The target is a UspA domain-containing protein.

Target sequence: MSSPAGPVSSRAPRKFLVVIDKTPECAVALRFAARRAQHTGGRVTLMCAASLPDFQQWRGVEEIMRDEAHAEAEGLLHEAAKTVNELAGILPELVIPYGAVTDCLPQLLKADKDISILVLASATGKEGPGPLVSMFGAAVQAIPVTIVPGNFTPEQIDALA

Starting minibinder sequence: NHIMKLSHPEGIEIIMNPKKMTEKQYEDALAHLEDHIEAAKGVPEFQKALKEFKEEMKRIKNQ

A model of the two together, with the target as the first chain:
Amino acid sequence: MSSPAGPVSSRAPRKFLVVIDKTPECAVALRFAARRAQHTGGRVTLMCAASLPDFQQWRGVEEIMRDEAHAEAEGLLHEAAKTVNELAGILPELVIPYGAVTDCLPQLLKADKDISILVLASATGKEGPGPLVSMFGAAVQAIPVTIVPGNFTPEQIDALA
Amino acid sequence: NHIMKLSHPEGIEIIMNPKKMTEKQYEDALAHLEDHIEAAKGVPEFQKALKEFKEEMKRIKNQ
């Protein structure tokens, strides 16, 4: 008789995905994921899309613009990785896809089935929660999308992660 | 549609679609909910949400 009463999965650690951008609420999602991974022996994957400007006006400089977008994404990811390591002692995986974040994020989730949890933070003003929360608040993904209020303090995050 | 939304009184929301989950995804989601409940000890809304999640998964498996 098989028993499902054994421990929760021991095959691979849970992977927490965080999207890195320049929004202030990004820091909230990052801290929550780092603390939850620390407490659970999980892993962290950081994605920063290298967004490209409108090429119609700048044909002939595409390679330079692509290199600059990549370097900017690299810089953001390196600072975020430093934060994760300082908070939790974890070396995160870094992913730099090319394109709009709203295209890149679903593609990554489809390609990497080991990603267990997506962590987002919501903007807290009347302007709305931000494009990623709006997109993923309709539950288009199977895995849990955890949305943390973007105005949480570090103390609130640490208490609830 | 089998969309589940779970809310913590402090404002954290968890949104998922259990019908689309693989077995590994289900196990990871369950563990995530249990970790969240442990961190928020004593919050009845999350205990109820965990029970509802488990019941929904039983229903899906029985279809």

All structures and binding effects described here are predicted by computation, and none has been measured in the laboratory.

What tyrosine in place of the binder's Asp28 produces in the first step is far weaker predicted binding. In the starting design, which serves as the baseline, this helix aspartate lies against target Arg14 and Ser116 and hydrogen-bonds to the serine. The variant cannot be placed reliably on the target, so its contacts are unknown. A small acid plausibly suits this spot beside an arginine better than a bulky ring does. The mutation is dropped.

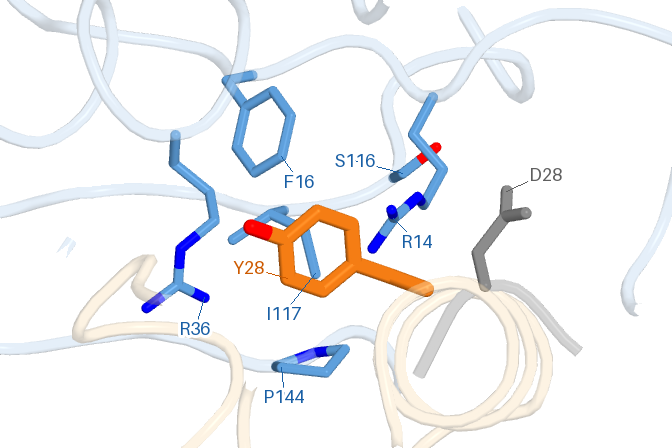
Tyrosine (orange) in place of Asp28 (gray), overlaid on the baseline pose, with target residues including Arg14 and Ser116 in blue. Dashes in these pictures mark polar contacts in a single prediction; the discussion ignores those that don't recur across predictions.

Consider next asparagine in place of Glu13 with phenylalanine in place of Met21, a pair that is predicted to worsen binding greatly. In the baseline, the binder's second strand pairs with target Ile147 through the backbone of Glu13, while loop residue Met21 rests on target Ala142. Again no dependable bound arrangement emerges, and the loss cannot be assigned to either mutation. Neither is kept.

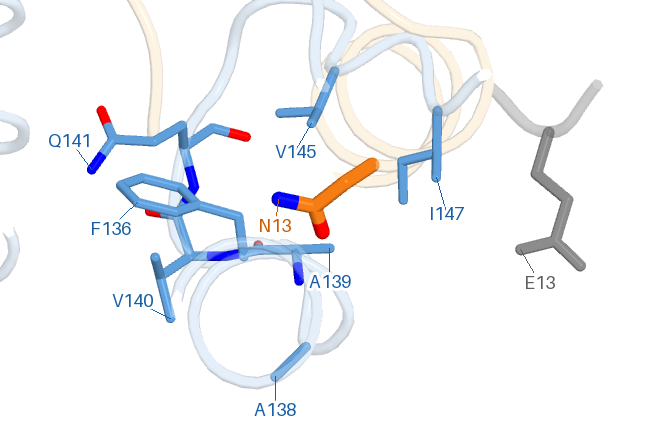
Asparagine in place of Glu13, overlaid on the baseline pose, with target residues including Val145 and Ile147.

Predicted affinity with leucine in place of Ala29 and glutamate in place of Ala31 shows a decline from the baseline. On the binder's helix, Leu29 still meets target Pro144, and Glu31 trades packing on target Arg14 for a salt bridge with Arg11. Some packing is gained elsewhere, but binder Asn17 and Met21 let go of target Ala142, and binder His36 loses its hydrogen bond to target Arg36. The larger side chains may shift how the binder sits, although their effects cannot be separated. Both are discarded.

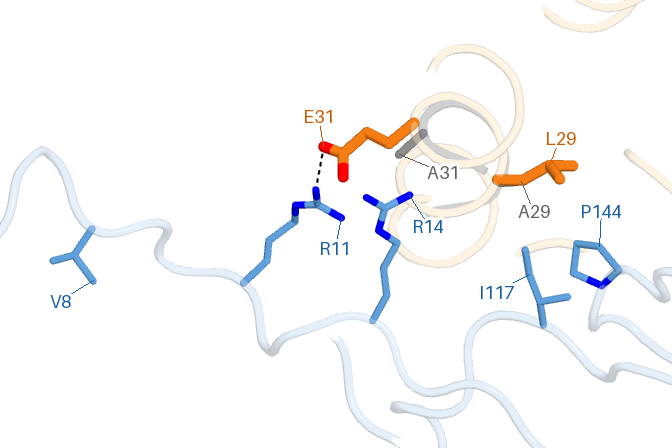
Leucine in place of Ala29 and glutamate in place of Ala31, with target Arg11, Arg14 and Pro144.

If isoleucine in place of Glu27 is tested, it is expected to come out level with the baseline. Neither side chain at this helix position makes a lasting contact with the target, which probably explains why losing the charge matters little here. Glu27 stays.

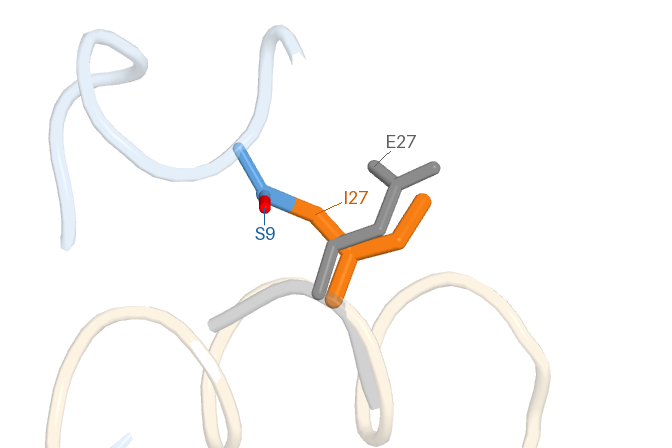
Isoleucine in place of Glu27, with target Ser9.

With leucine in place of Ile3, the binder is predicted to grip the target about as well as before. This loop isoleucine only grazes target Ala138 and Ala139, and leucine finds no regular partner, so little seems to be at stake. The baseline is unchanged.

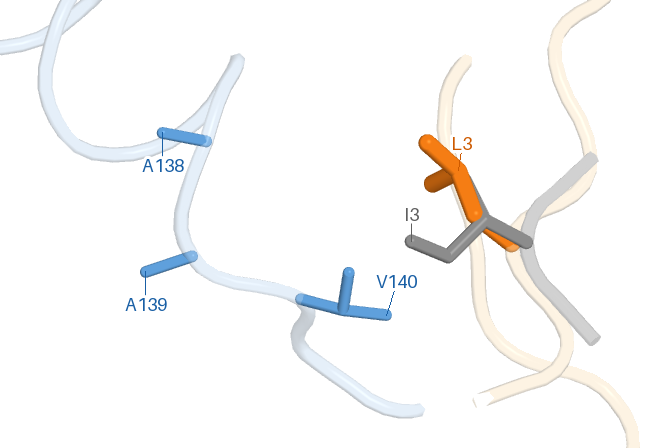
Leucine in place of Ile3, with target Ala138, Ala139 and Val140.

When tyrosine in place of Glu27 is applied, the modelled hold on the target persists essentially unchanged. Like the glutamate it replaces, the aromatic ring forms no consistent contact, so extra bulk alone does not appear to draw this part of the helix into the interface. The mutation is set aside.

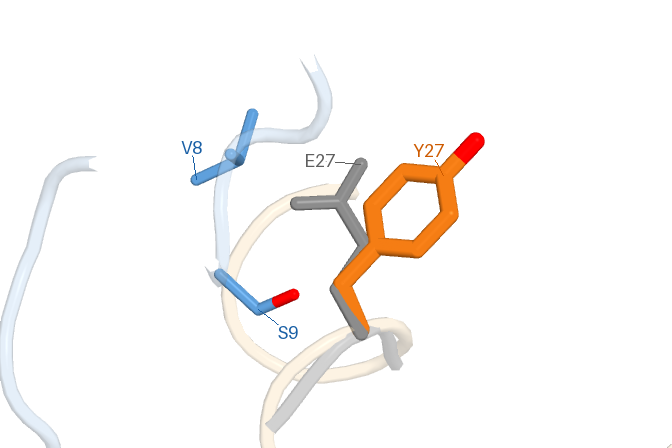
Tyrosine in place of Glu27, with target Val8 and Ser9.

What leucine in place of Lys20 and glycine in place of Thr22 together produce is tighter predicted binding. Both lie in the loop before the binder's helix. Lys20 packs only against target Ala142, whereas Leu20 covers target Val140, Gln141 and Ala142, suggesting that this largely nonpolar target loop prefers a hydrophobic partner. Binder position 22 has no stable contact before or after, though glycine could let the backbone adjust. Nearby, binder Met21 shifts from target Ala142 to Pro144, and binder Gln25 picks up Ala142. Binder Asn17 loses its backbone hydrogen bond to that alanine, and binder Ile15 leaves target Gly137. Neither mutation can be credited alone, and both enter the baseline.

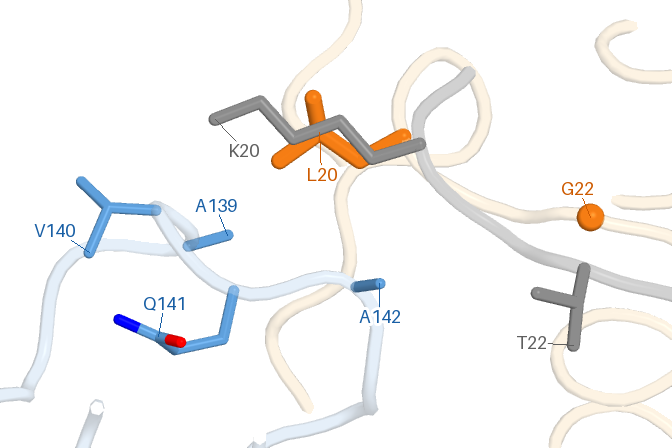
Leucine in place of Lys20 and glycine in place of Thr22, with target Ala139, Val140, Gln141 and Ala142.

Consider valine in place of Glu13, which tends to leave computed binding where the new baseline has it. The backbone hydrogen bond to target Ile147 survives, as befits a residue well suited to strands. Binder Ile12, Ile15 and Ala31 gain packing against target Phe32, Gly137 and Arg11, respectively, but with no clear benefit. The valine is not adopted.

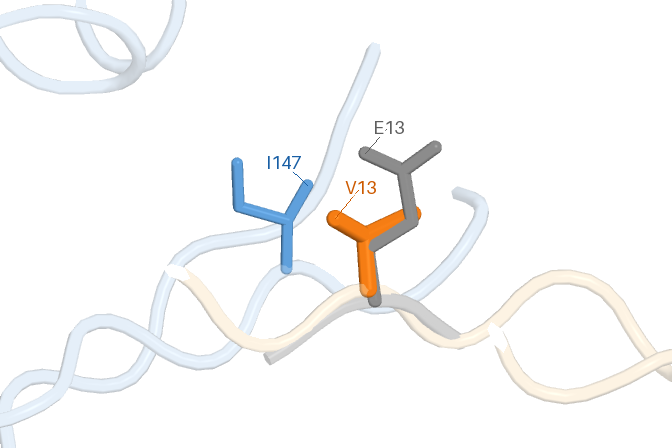
Valine in place of Glu13, with target Ile147.

For glutamine in place of Glu13, predicted affinity shows no real departure from the baseline. This step removes the charge while preserving the side chain's length, and the strand pairs with target Ile147 as before. The position appears to contribute mainly through its backbone. Glu13 is retained.

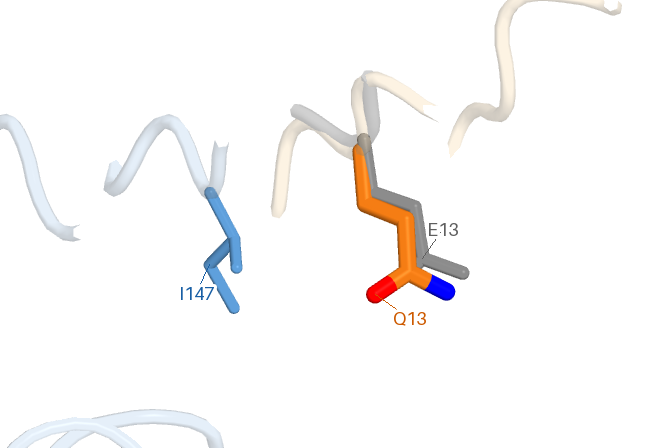
Glutamine in place of Glu13, with target Ile147.

If tryptophan in place of His8 is tested, its modelled binding should come out on a par with the baseline. His8, on the binder's first strand, rests against target Leu160, a contact the larger ring does not maintain. Elsewhere, binder Ile12 gains target Phe32, while target Arg36 gains contacts with binder His32 and His36 and loses packing with binder Asp35. These shifts may offset one another, and His8 stays.

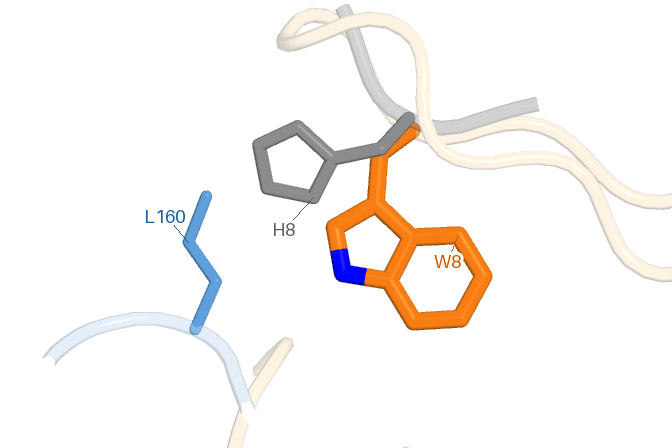
Tryptophan in place of His8, with target Leu160.

With serine in place of His36, the binder's predicted grip is about the same. In the current baseline, this helix histidine only brushes target Arg36 and Leu160. Serine forms a hydrogen bond to the arginine, but the backbone of binder Ala31 loses one to target Arg14, which may make for an even trade. The serine is not carried forward.

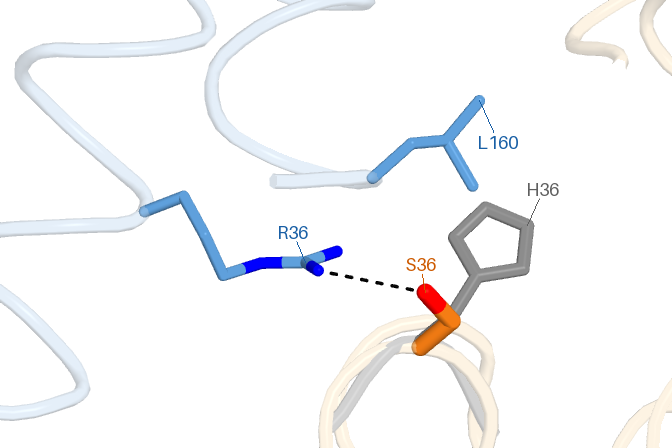
Serine in place of His36, with target Arg36 and Leu160.

When glutamine in place of Glu13 and serine in place of His36 are applied in one step, binding is expected to remain much as it is. The contacts repeat those of the single mutations: Gln13 keeps the backbone pairing with target Ile147, Ser36 hydrogen-bonds to target Arg36, and binder Ala31 loses its bond to target Arg14. Two individually neutral changes show no sign of cooperating, and the baseline stands.

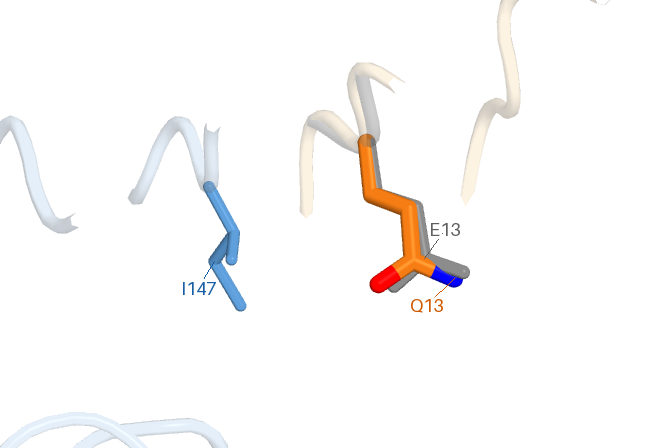
Glutamine in place of Glu13, with target Ile147.

What asparagine in place of His36 yields is essentially unaltered predicted binding. Like serine, the amide turns a glancing contact with target Arg36 into a hydrogen bond. Further along the interface, target Arg11 gains packing with binder Ala31 and a salt bridge with binder Glu34. However, Ala31 loses its backbone bond to target Arg14, and binder Asp35 parts from target Thr40. A neutral hydrogen-bonding group here seems to redistribute contacts without a net gain, and it is not kept.

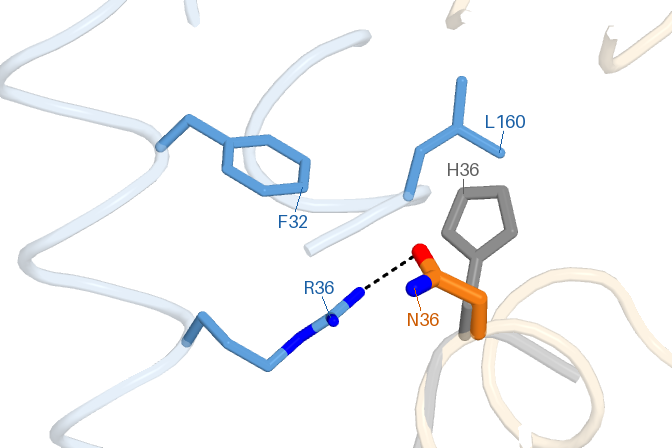
Asparagine in place of His36, with target Phe32, Arg36 and Leu160.

Consider leucine in place of Ala31, which is predicted to leave binding roughly where it is. Alanine both lies against target Arg14 and hydrogen-bonds to it through the backbone. Leucine preserves only the packing, and binder Asp35 again loses target Thr40. Added hydrophobic surface apparently offers little beside this charged stretch of the target. The mutation is dropped.

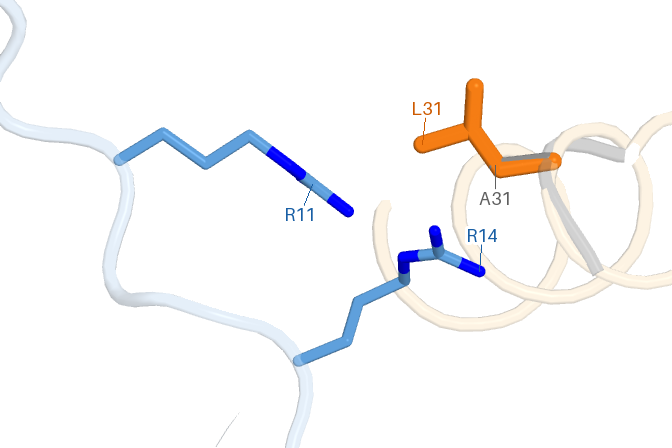
Leucine in place of Ala31, with target Arg11 and Arg14.

For valine in place of Glu13 combined with tyrosine in place of Asn17, computed affinity stays close to the baseline. Val13 maintains the backbone bond to target Ile147. In the loop after the strand, Asn17 scarcely reaches target Ala139, whereas Tyr17 lies against Ala139 and Val140 and hydrogen-bonds to the backbone of target Ala138. Binder Ile12 gains target Phe32, but binder Ile15 loses Ala139, so the ring may partly replace an existing contact. Neither mutation is adopted.

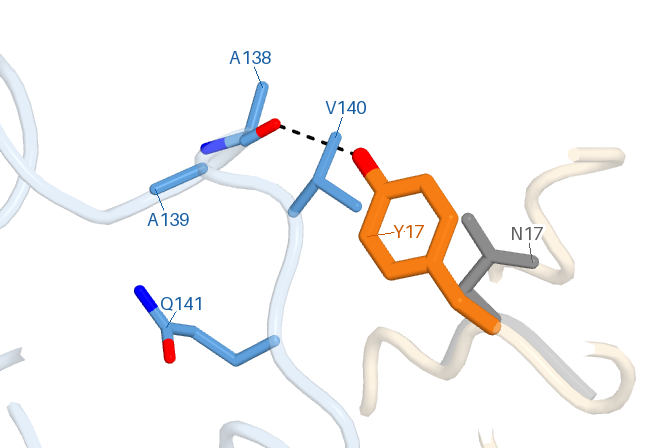
Tyrosine in place of Asn17, with target Ala138, Ala139, Val140 and Gln141.

If aspartate in place of Ala31 is tested, it is predicted to come out ahead of the baseline. Asp31 lacks alanine's backbone bond to target Arg14, but still packs against that residue and adds a salt bridge with target Arg11. Binder Lys24 also gains packing with target Lys113 and a salt bridge with Asp114, and binder Ile12 reaches target Phe32. In exchange, binder Leu20 loses target Ala142, and binder His32 loses hydrogen bonds to target Arg36 and Thr146. Since leucine is neutral here, charge complementarity is the likely source of the gain. Glutamate also reaches Arg11 in the earlier, weaker variant, but it gives up Arg14 and comes with Leu29 on a different baseline, so a preference for the shorter acid is only tentative. Asp31 joins the baseline.

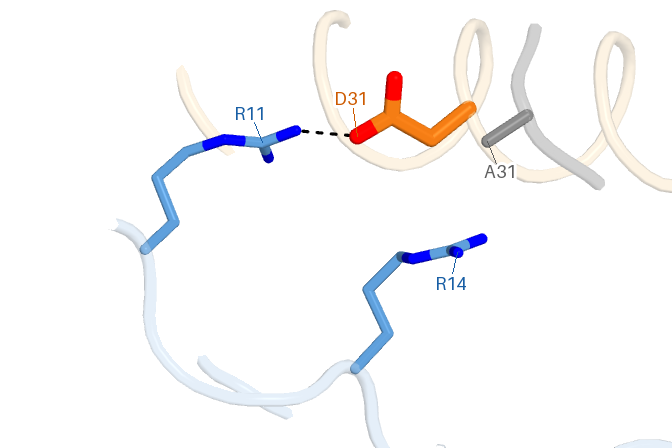
Aspartate in place of Ala31, with target Arg11 and Arg14.

With leucine in place of Glu27, the binder is predicted to grip the target less well. Glu27 now makes marginal contact with target Arg11, and leucine packs against it. Although binder Leu20 regains target Ala142, binder Lys24 exchanges its salt bridge to target Asp114 and its packing with Lys113 for a hydrogen bond to the Lys113 backbone. Binder His32 also swaps a hydrogen bond to target Arg14 for one to Thr146. Isoleucine and tyrosine are tolerated at position 27 in the starting design, so the penalty may reflect disturbance of the charged network that has formed since. Glu27 is retained.

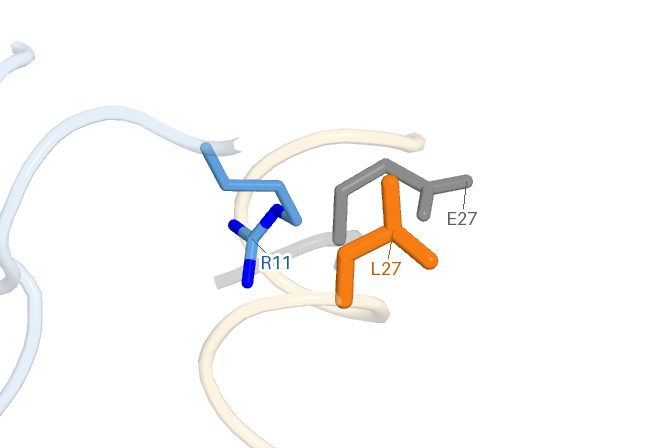
Leucine in place of Glu27, with target Arg11.

When aspartate in place of His36 is applied, the modelled hold on the target strengthens. In this baseline the histidine simply lies against target Arg36, whereas aspartate forms a salt bridge with it, and binder Leu20 recovers target Ala142. Serine and asparagine hydrogen-bond to the same arginine without benefit, albeit on an earlier baseline, which points to the negative charge as the useful feature. Asp36 is carried forward.

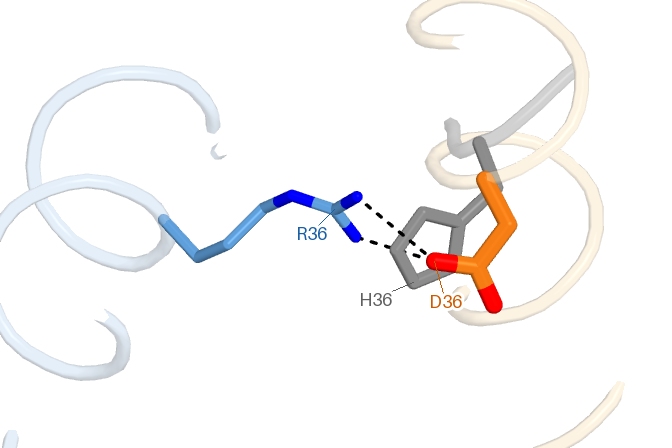
Aspartate in place of His36, with target Arg36.

What phenylalanine in place of Met16 and aspartate in place of His32 produce is much weaker predicted binding. On the strand, Phe16 meets target Pro144 as methionine does. On the helix, His32 nestles among target Arg14, Phe16, Ser116 and Ile117, hydrogen-bonding to the arginine and serine. Asp32 forms salt bridges with target Arg14 and Arg36, but of that packing it keeps only Ile117. Binder Gln25 and Asp28 gain contacts around target Ser116, while binder Lys24 loses target Lys113 and Asp114, and binder Leu20 loses target Ala142. The new salt bridges may not repay the lost packing and the cost of placing a charge in a partly nonpolar site, though the phenylalanine could also contribute. Both mutations are rejected.

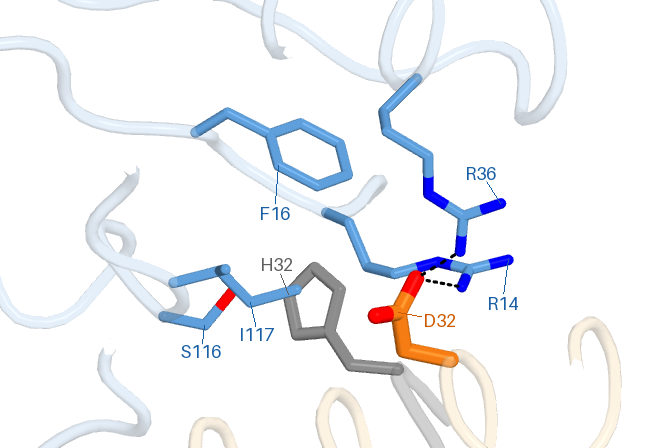
Aspartate in place of His32, with target Arg14, Phe16, Arg36, Ser116 and Ile117.

The best design overall carries leucine in place of Lys20, glycine in place of Thr22, and aspartate in place of both Ala31 and His36. It is predicted to bind far better than the starting design, and its interface is modelled with confidence.

Final sequence: NHIMKLSHPEGIEIIMNPKLMGEKQYEDALDHLEDDIEAAKGVPEFQKALKEFKEEMKRIKNQ

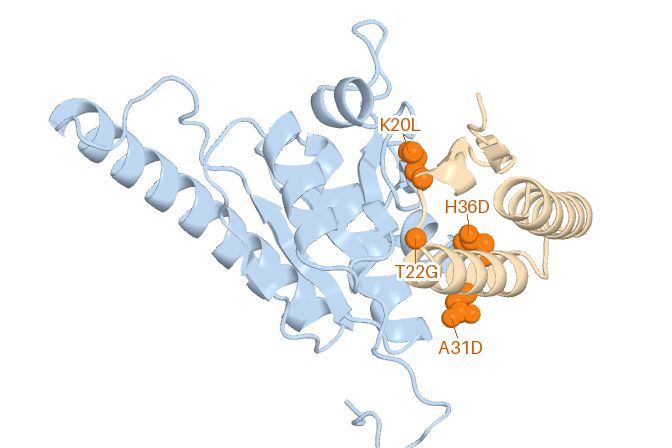
The final complex, with the target in pale blue, the binder in pale orange and the side chains that differ from the start as orange spheres.

Against this target, the predictions favor a binder that combines strand pairing and nonpolar packing with an acidic helix face. The backbones of binder residues 13 and 15 pair with target Ile147 and Val145, and position 13 accepts glutamate, glutamine or valine. Hydrophobic side chains surround this pairing: binder Ile12 against target Phe32, Phe152 and Leu160, binder Met16 and Met21 against target Pro144, and binder Leu20, introduced together with Gly22, against the target loop from Val140 to Ala142.

On the helix, the favored arrangement has binder Asp31, Asp35 and Asp36 bridging to target Arg11, Arg14 and Arg36, respectively, and binder Lys24 bridging to target Asp114. Binder Asp28 and His32 appear best preserved beside target Ser116. The predictions argue against tyrosine at binder position 28, and against leucine at 27 once Asp31 is present. They also disfavor Asn13 with Phe21, Leu29 with Glu31, and Phe16 with Asp32 in the binder, each judged only as a pair. An added acid seems to help where it reaches a target arginine while leaving the surrounding packing largely intact.